# A helical minibinder against an EthD domain-containing protein

The starting design was a 71-residue minibinder that laid its first and third helices across a helical face of its target, an EthD domain-containing protein from leotiomyceta.

Target sequence: MIRLGIYVKRHPSLTSEEFHERWSKVHGVLVKGWLAEKGIYRYTQYHTPPEMTSQTLGIHDGAGILDFDGHAEVTVPNIDVLKKLVEDNFFSEFAKPDEAALVDLSSVMRTIGYEEIHIDQGKVIEI

Starting binder: QNEEARRKAREELEEIFRLIRRLRRYVKRLSKDPDAAKDPNGRKMIERLRKAIKELKEVAIEILEEMRKAQ

This is the structural model for those sequences.
Amino acid sequence: MIRLGIYVKRHPSLTSEEFHERWSKVHGVLVKGWLAEKGIYRYTQYHTPPEMTSQTLGIHDGAGILDFDGHAEVTVPNIDVLKKLVEDNFFSEFAKPDEAALVDLSSVMRTIGYEEIHIDQGKVIEI
Amino acid sequence: QNEEARRKAREELEEIFRLIRRLRRYVKRLSKDPDAAKDPNGRKMIERLRKAIKELKEVAIEILEEMRKAQ
């Protein structure tokens, strides 16, 4: 399984609160059914507002915290699924325009790799 | 303040209704496509998008309630 990570800063016109609400309740609702039917195995939103960082100050000493408002992740069986996704009319008509209103597009950084799950829901997973 | 919050809520509400209208037109196009009607994935896509429209309407209702409270 291939995992694509997408790290973003919010659009300058949005407060942190506006970004996280809109990302969750508008963008996520808009795209999740379409992503599922296009072969996305997993779609997650990791919300990283500043108050989350503040809750862990005694754990991380403030070092190495990435400066992003959020991280979207999609997991796919192969890269062709991603290629077909961006060629689909729903991407150009809905997903991409909504992203442009939500995200500072110049801030987008990506990772691509694979996932190994060694513990899930508190259970040891044998790989 | 309250005036700015109501203005922003109104703008967000207008965006959501625009999105719902566009989604309804898109679903209508899929429903009329004979290839989509034969394809089980096409029928599930229509179901998924209808659910998205329903959920966006619920978000719009929440915004309307917040605007009422801000008066």
């Amino acid at each position: 399984m291939i995992r694509l990570g997408i790290y973003v800063k919010r659009h300058p016109s949005l407060t942190s609160e506006e970004f996280h609400e809109r990302w969750s309740k508008v963008h996520g609702v808009l795209v999740k059914g379409w992503l599922a039917e296009k072969g996305i195995y997993r779609y997650t939103q990791y919300h990283t507002p500043p108050e989350m960082t503040s809750q862990t100050l005694g754990i991380h000493d403030g070092a190495g915290i990435l400066d992003f408002d959020g991280h979207a992740e999609v997991t796919v069986p192969n890269i062709d699924v991603l290629k077909k996704l961006v060629e689909d009319n729903f991407f150009s008509e809905f997903a991409k325009p909504d992203e442009a209103a939500l995200v500072d597009l110049s801030s987008v950084m990506r990772t691509i790799g694979y996932e190994e799950i060694h513990i899930d829901q508190g259970k040891v997973i044998e790989i | 303040q309250n005036e700015e919050a109501r203005r922003k809520a109104r703008e967000e509400l207008e965006e959501i209704f625009r999105l719902i209208r566009r989604l309804r037109r898109y679903v209508k196009r899929l429903s009329k496509d004979p290839d989509a009607a034969k394809d089980p994935n096409g029928r599930k896509m229509i179901e998924r998008l209808r659910k998205a429209i329903k959920e966006l309407k619920e978000v719009a209702i929440e915004i309307l309630e917040e605007m009422r409270k801000a008066q």

At the centre, binder leucines 19, 23, 49 and 56 covered a hydrophobic patch formed by target Val26, Val29, Leu30, Phe90 and Phe94. Salt bridges ringed it, including binder Lys8 to target Glu18, binder Glu15 to target Arg22, and binder Arg48 to target Glu37.

Every structure and binding effect here is a computed estimate, and none was measured. Each variant was made from the best design so far, called the parent.

## L49S

The L49S variant was predicted to bind much less tightly than the parent. Leu49, on helix 3, had rested against target Phe90, which serine only grazed. A small polar side chain was probably poor cover for that aromatic ring.

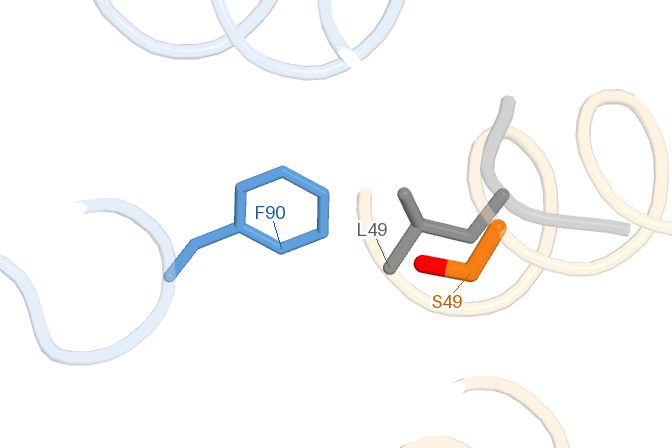
L49S beside target Phe90, with the old side chain gray, the new one orange and the target blue. The close-ups each come from a single predicted structure, whose polar contacts are dashed; the text follows the consensus of the predictions, so the two can differ.

## R29K

The R29K variant showed essentially unchanged binding in the model and was not kept. Arg29, on helix 1, had formed a salt bridge with target Glu93, whereas lysine found no lasting partner. The bridge apparently contributed little.

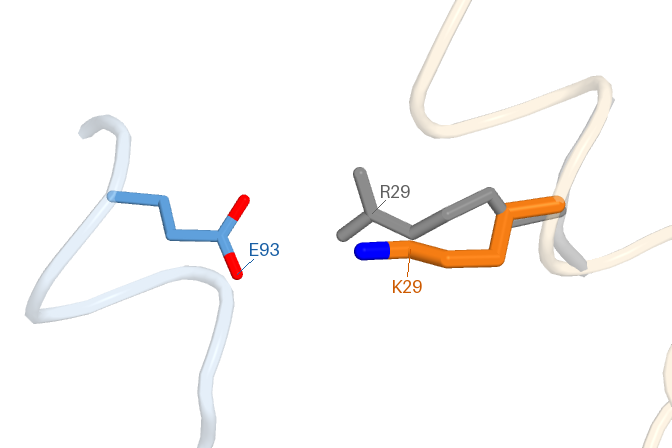
R29K beside target Glu93.

## K8I, E15L and M45Q

After K8I, E15L and M45Q, the binder was expected to bind more loosely. On helix 1, Ile8 and Leu15 traded salt bridges for packing against target Glu18 and Val26, respectively. On helix 3, Met45 had lain against target Trp34, Glu37 and Lys38, while glutamine only brushed the surface. That lost packing may have mattered, but the swaps were not separated here.

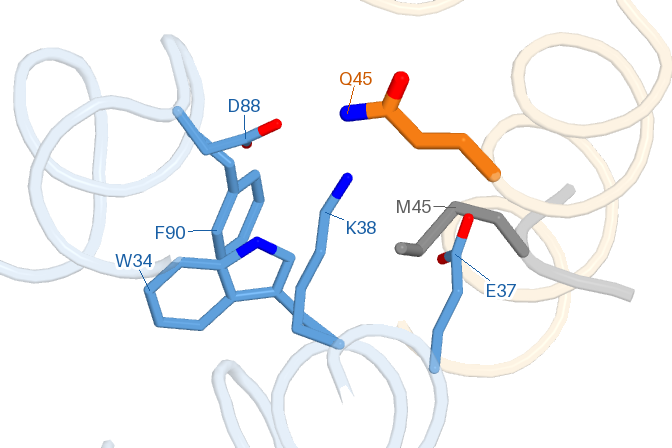
M45Q among target Trp34, Glu37, Lys38, Asp88 and Phe90.

## E12I, E15L and V59Q

Relative to the parent, E12I, E15L and V59Q raised predicted affinity, and this variant became the new parent. Glu12, on helix 1, had lacked a stable contact, but isoleucine reached target Glu21, Arg22 and Val26. Leu15 packed against target Arg22 in place of the salt bridge, and Gln59, on helix 3, kept target Lys25 while adding Val29.

The pose shifted, moving binder Lys8 from target Glu18 to Glu17. Charged side chains have hydrocarbon stems, and covering these plausibly helped, although no single swap could be credited.

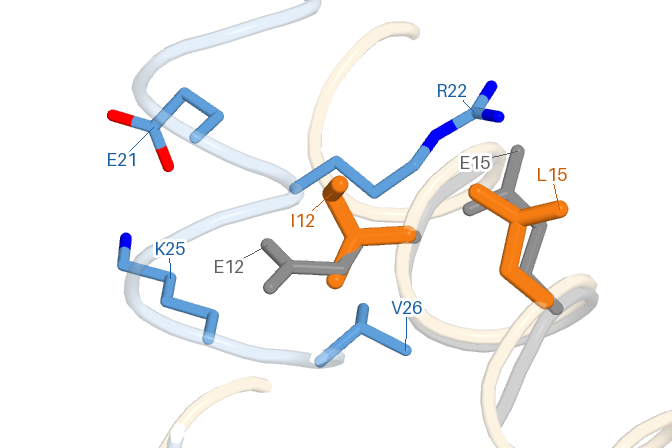
E12I and E15L near target Glu21, Arg22, Lys25 and Val26, with the old binder laid onto the new pose.

## L15D, R48I and Q59A

The variant with L15D, R48I and Q59A was predicted to bind far less tightly than the parent. Asp15 restored a salt bridge to target Arg22. On helix 3, however, Ile48 lost arginine's polar bonds and its packing against target Trp34 and Phe90, while Ala59 scarcely reached target Lys25. The restored bridge seemingly could not offset these losses.

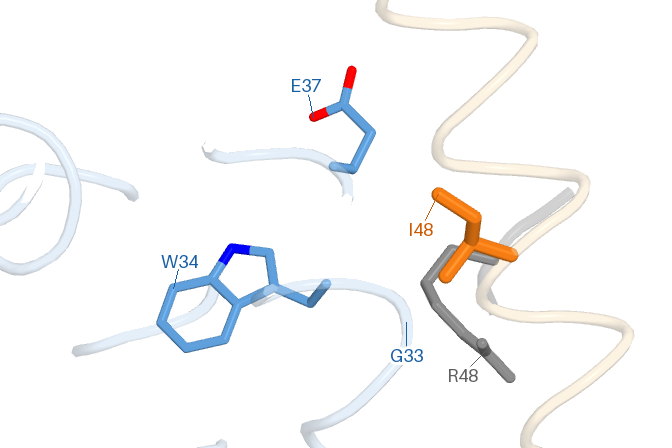
R48I near target Gly33, Trp34 and Glu37, with the old binder laid onto the new pose.

## L15Q, L23H and E55A

The variant with L15Q, L23H and E55A showed reduced binding in the model. Gln15 still lay against target Arg22, His23 still met target Phe94, and binder position 55 remained marginal, so the local contacts explained little. Placing a polar histidine on helix 1 beside the hydrophobic patch was one possible cost, and binder Arg48 also lost some packing.

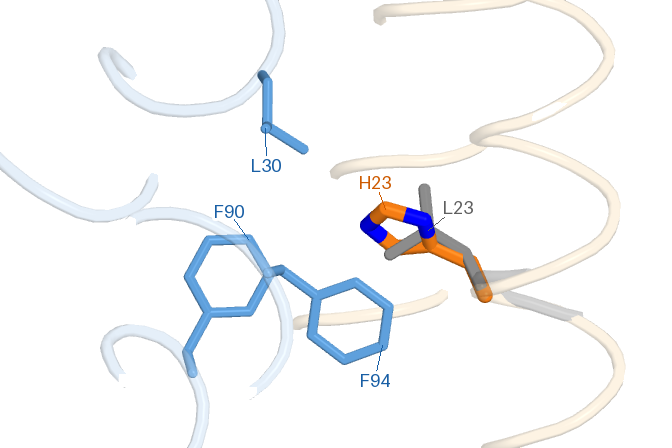
L23H near target Leu30, Phe90 and Phe94.

## A5K, R22M and Y26L

After A5K, R22M and Y26L, all on helix 1, the binder was expected to bind much more loosely, and it could not be placed reliably on the target. In the parent, Ala5 had no regular partner, binder Arg22 hydrogen-bonded to the backbone of target Glu93, and Tyr26 lay against target Glu93 and Phe94. Disturbing the latter pair of binder residues was the likelier cause.

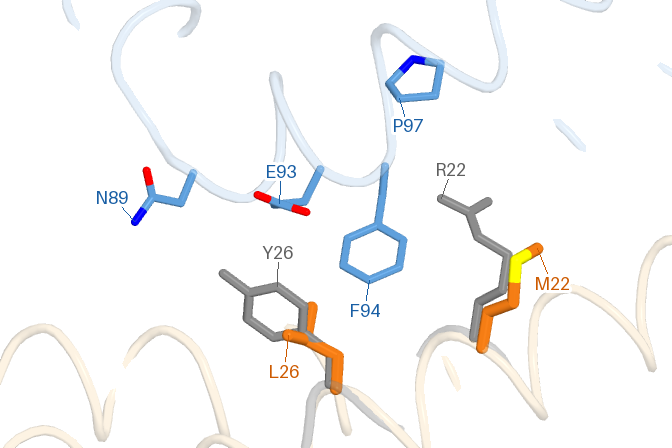
Y26L and R22M near target Asn89, Glu93, Phe94 and Pro97, with the variant laid onto the parent's pose.

## M45Q

With the parent as the baseline, M45Q alone sharply lowered predicted affinity. In this parent's pose, Met45 nestled against target Asn89, Phe90 and Phe94. Glutamine met target Glu37 instead, and binder Arg48 and Leu49 also lost aromatic contacts. The two side chains are similar in length, suggesting that methionine's nonpolar character was what mattered.

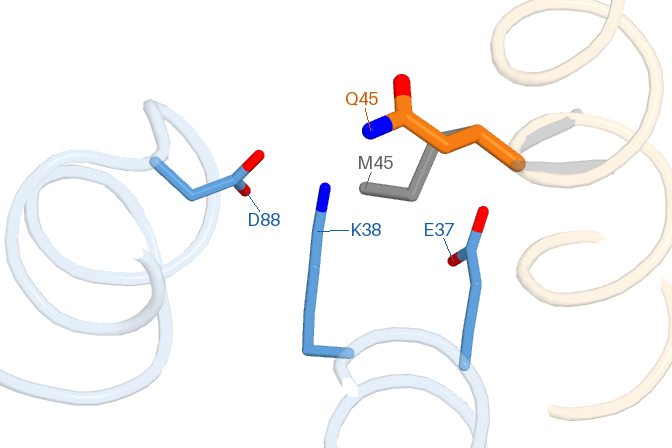
M45Q near target Glu37, Lys38 and Asp88, with the old binder laid onto the new pose.

## R48I

The R48I variant was predicted to bind less tightly than the parent. Arg48 had hydrogen-bonded to the backbone of target Gly33, paired with target Glu37, and leaned on target Trp34 and Phe90. Isoleucine kept only the packing against target Gly33 and Glu37, presumably because it lacks both arginine's reach and its charged tip.

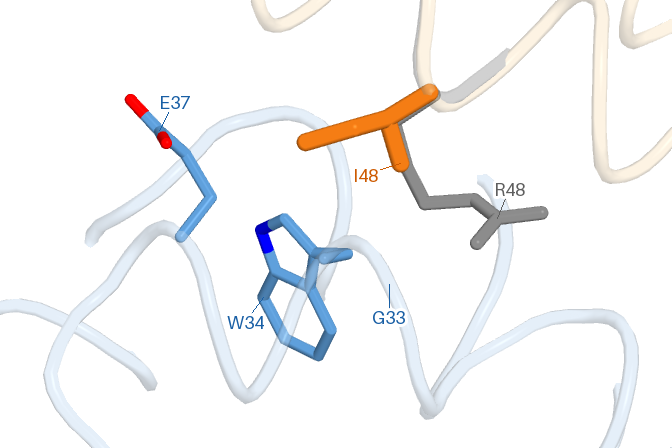
R48I beside target Gly33, Trp34 and Glu37, with the old binder laid onto the new pose.

## R22F, Y26E and L56F

The variant with R22F, Y26E and L56F showed greatly reduced binding in the model, which found no dependable arrangement for the complex. Binder Phe22 could not supply arginine's hydrogen bond, Glu26 may have been repelled by target Glu93, and Phe56 may have crowded target Val29. Without a trustworthy pose, these remained conjectures.

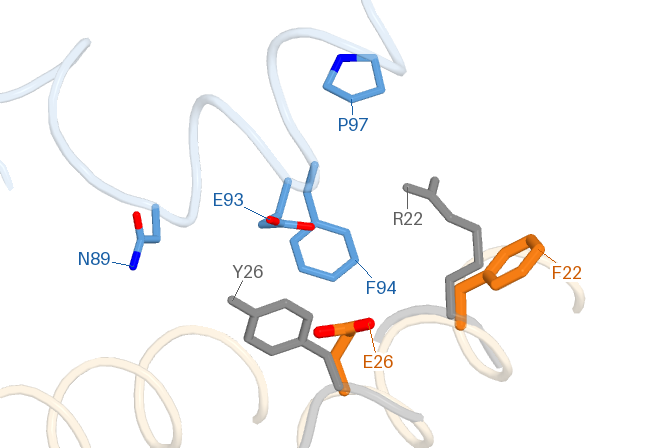
R22F and Y26E near target Asn89, Glu93, Phe94 and Pro97, with the variant laid onto the parent's pose.

## R48Y

After R48Y, the binder was expected to bind more loosely. Like isoleucine, tyrosine lay against target Gly33 and Glu37 without the salt bridge or backbone hydrogen bond. Bulk and a hydroxyl group were apparently no substitute for a long, flexible cation.

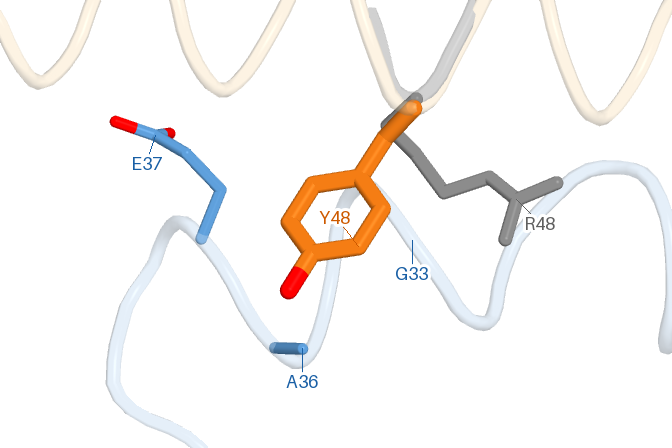
R48Y near target Gly33, Ala36 and Glu37, with the old binder laid onto the new pose.

## K8I

Compared with the parent, K8I raised predicted affinity and was carried forward. Lys8 had formed a salt bridge with target Glu17, whereas isoleucine settled among target Glu17, Glu18 and Glu21. Neighbouring binder Arg7 gained a bridge to target Glu18, so the helix seemingly won broader packing while retaining a charge pair. The same swap had appeared in an earlier losing variant, where its companions or the different parent may have hidden its value.

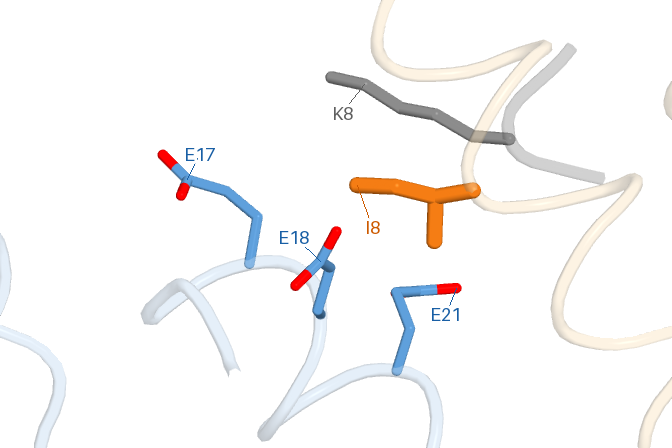
K8I among target Glu17, Glu18 and Glu21.

## R22M

The R22M variant was predicted to bind less tightly than the new parent. Methionine preserved the contact with target Phe94 but lost the hydrogen bond to the backbone of target Glu93. This suggested that the polar tip of binder Arg22 contributed something beyond packing.

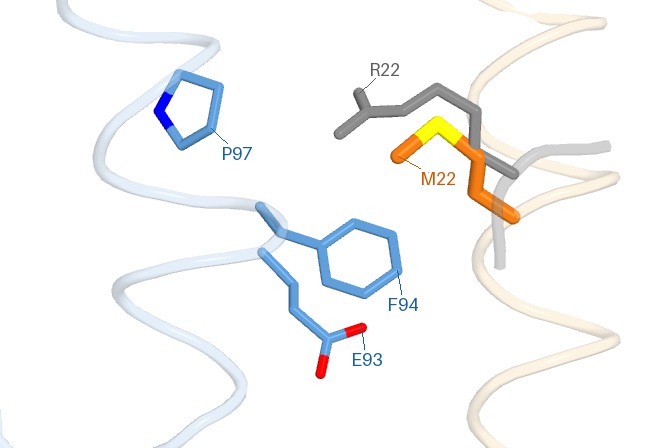
R22M near target Glu93, Phe94 and Pro97.

## K51R

The K51R variant showed about the same modelled binding, and the parent was retained. At this helix 3 position, both lysine and arginine formed a salt bridge with target Glu37, so either cation appeared to serve.

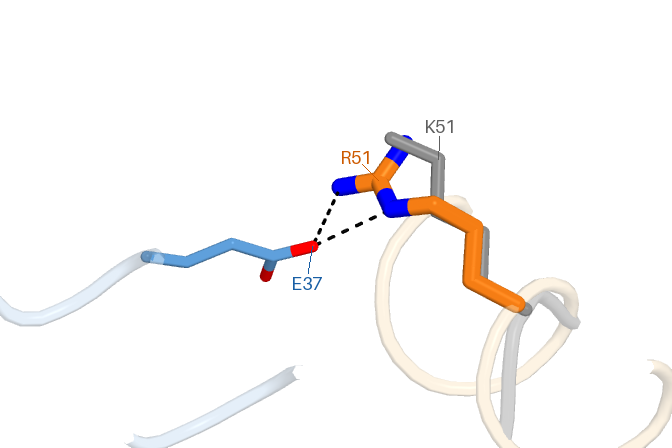
K51R beside target Glu37.

## R7V, Y26H and Q59L

After R7V, Y26H and Q59L, the binder was expected to bind far more loosely, and its placement became uncertain. The swaps removed the arginine paired with target Glu18, shrank the ring lying on target Glu93 and Phe94, and replaced the amide beside target Lys25. Every variant that altered binder Tyr26 lost a reliable pose, which implicated the tyrosine, although it was never changed alone.

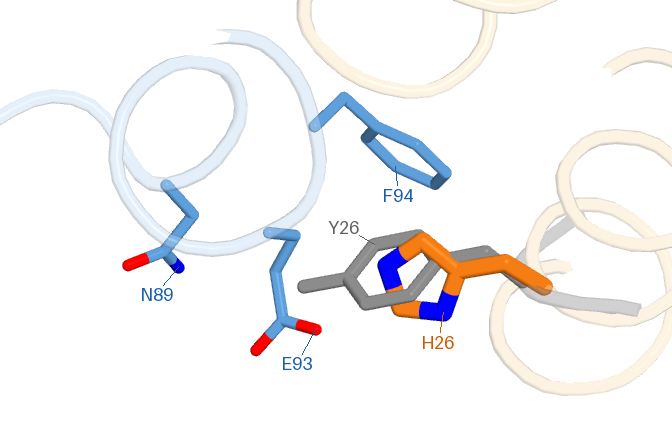
Y26H near target Asn89, Glu93 and Phe94, with the variant laid onto the parent's pose.

## A5K

A5K left predicted affinity near the parent's baseline and was not adopted. Ala5 had sat outside the interface, and lysine only skimmed target Glu17. This swap was therefore an unlikely cause of the earlier large loss alongside R22M and Y26L.

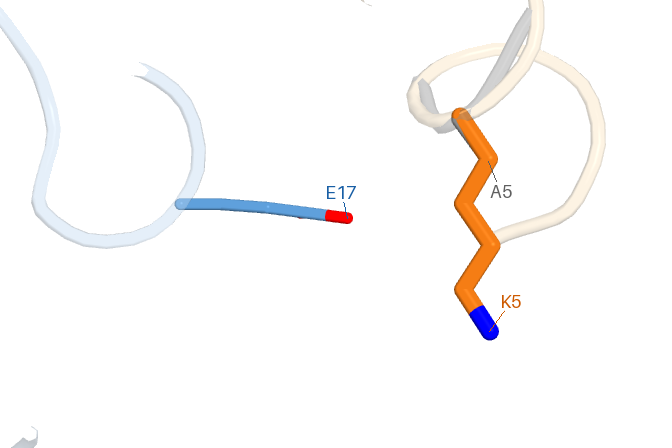
A5K beside target Glu17.

## The final design: K8I, E12I, E15L and V59Q

The best design added K8I to E12I, E15L and V59Q. It was predicted to bind more tightly than the starting design, with a confidently modelled interface.

Final binder: QNEEARRIAREILELIFRLIRRLRRYVKRLSKDPDAAKDPNGRKMIERLRKAIKELKEQAIEILEEMRKAQ

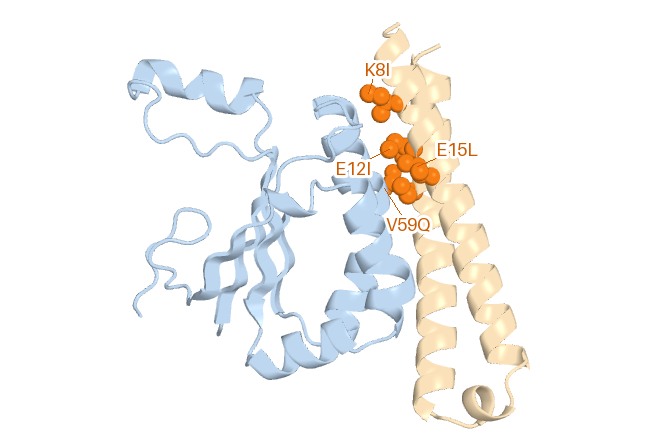
The final complex, with the target pale blue, the binder pale orange and the changed side chains as orange spheres.

## What this target wants from a binder

The predictions favored nonpolar cover for target Phe90 and Phe94, supplied by binder Met45 and Leu49 and probably supported by Leu23 and Tyr26. Beside that patch they favored arginine at binder positions 22 and 48, where it could pack against the aromatic rings while reaching the backbone of target Glu93 or the charge of target Glu37, respectively.

Along the charged stretch from target Glu17 to Arg22, they favored aliphatic side chains: binder Ile8 on its own evidence, and Ile12 and Leu15 as a group with Gln59. The swaps tried at binder positions 5, 29 and 51 made little difference. The predictions argued against polar replacements at binder positions 45 and 49, against giving up the arginines at 22 and 48, and, less directly, against replacing Tyr26.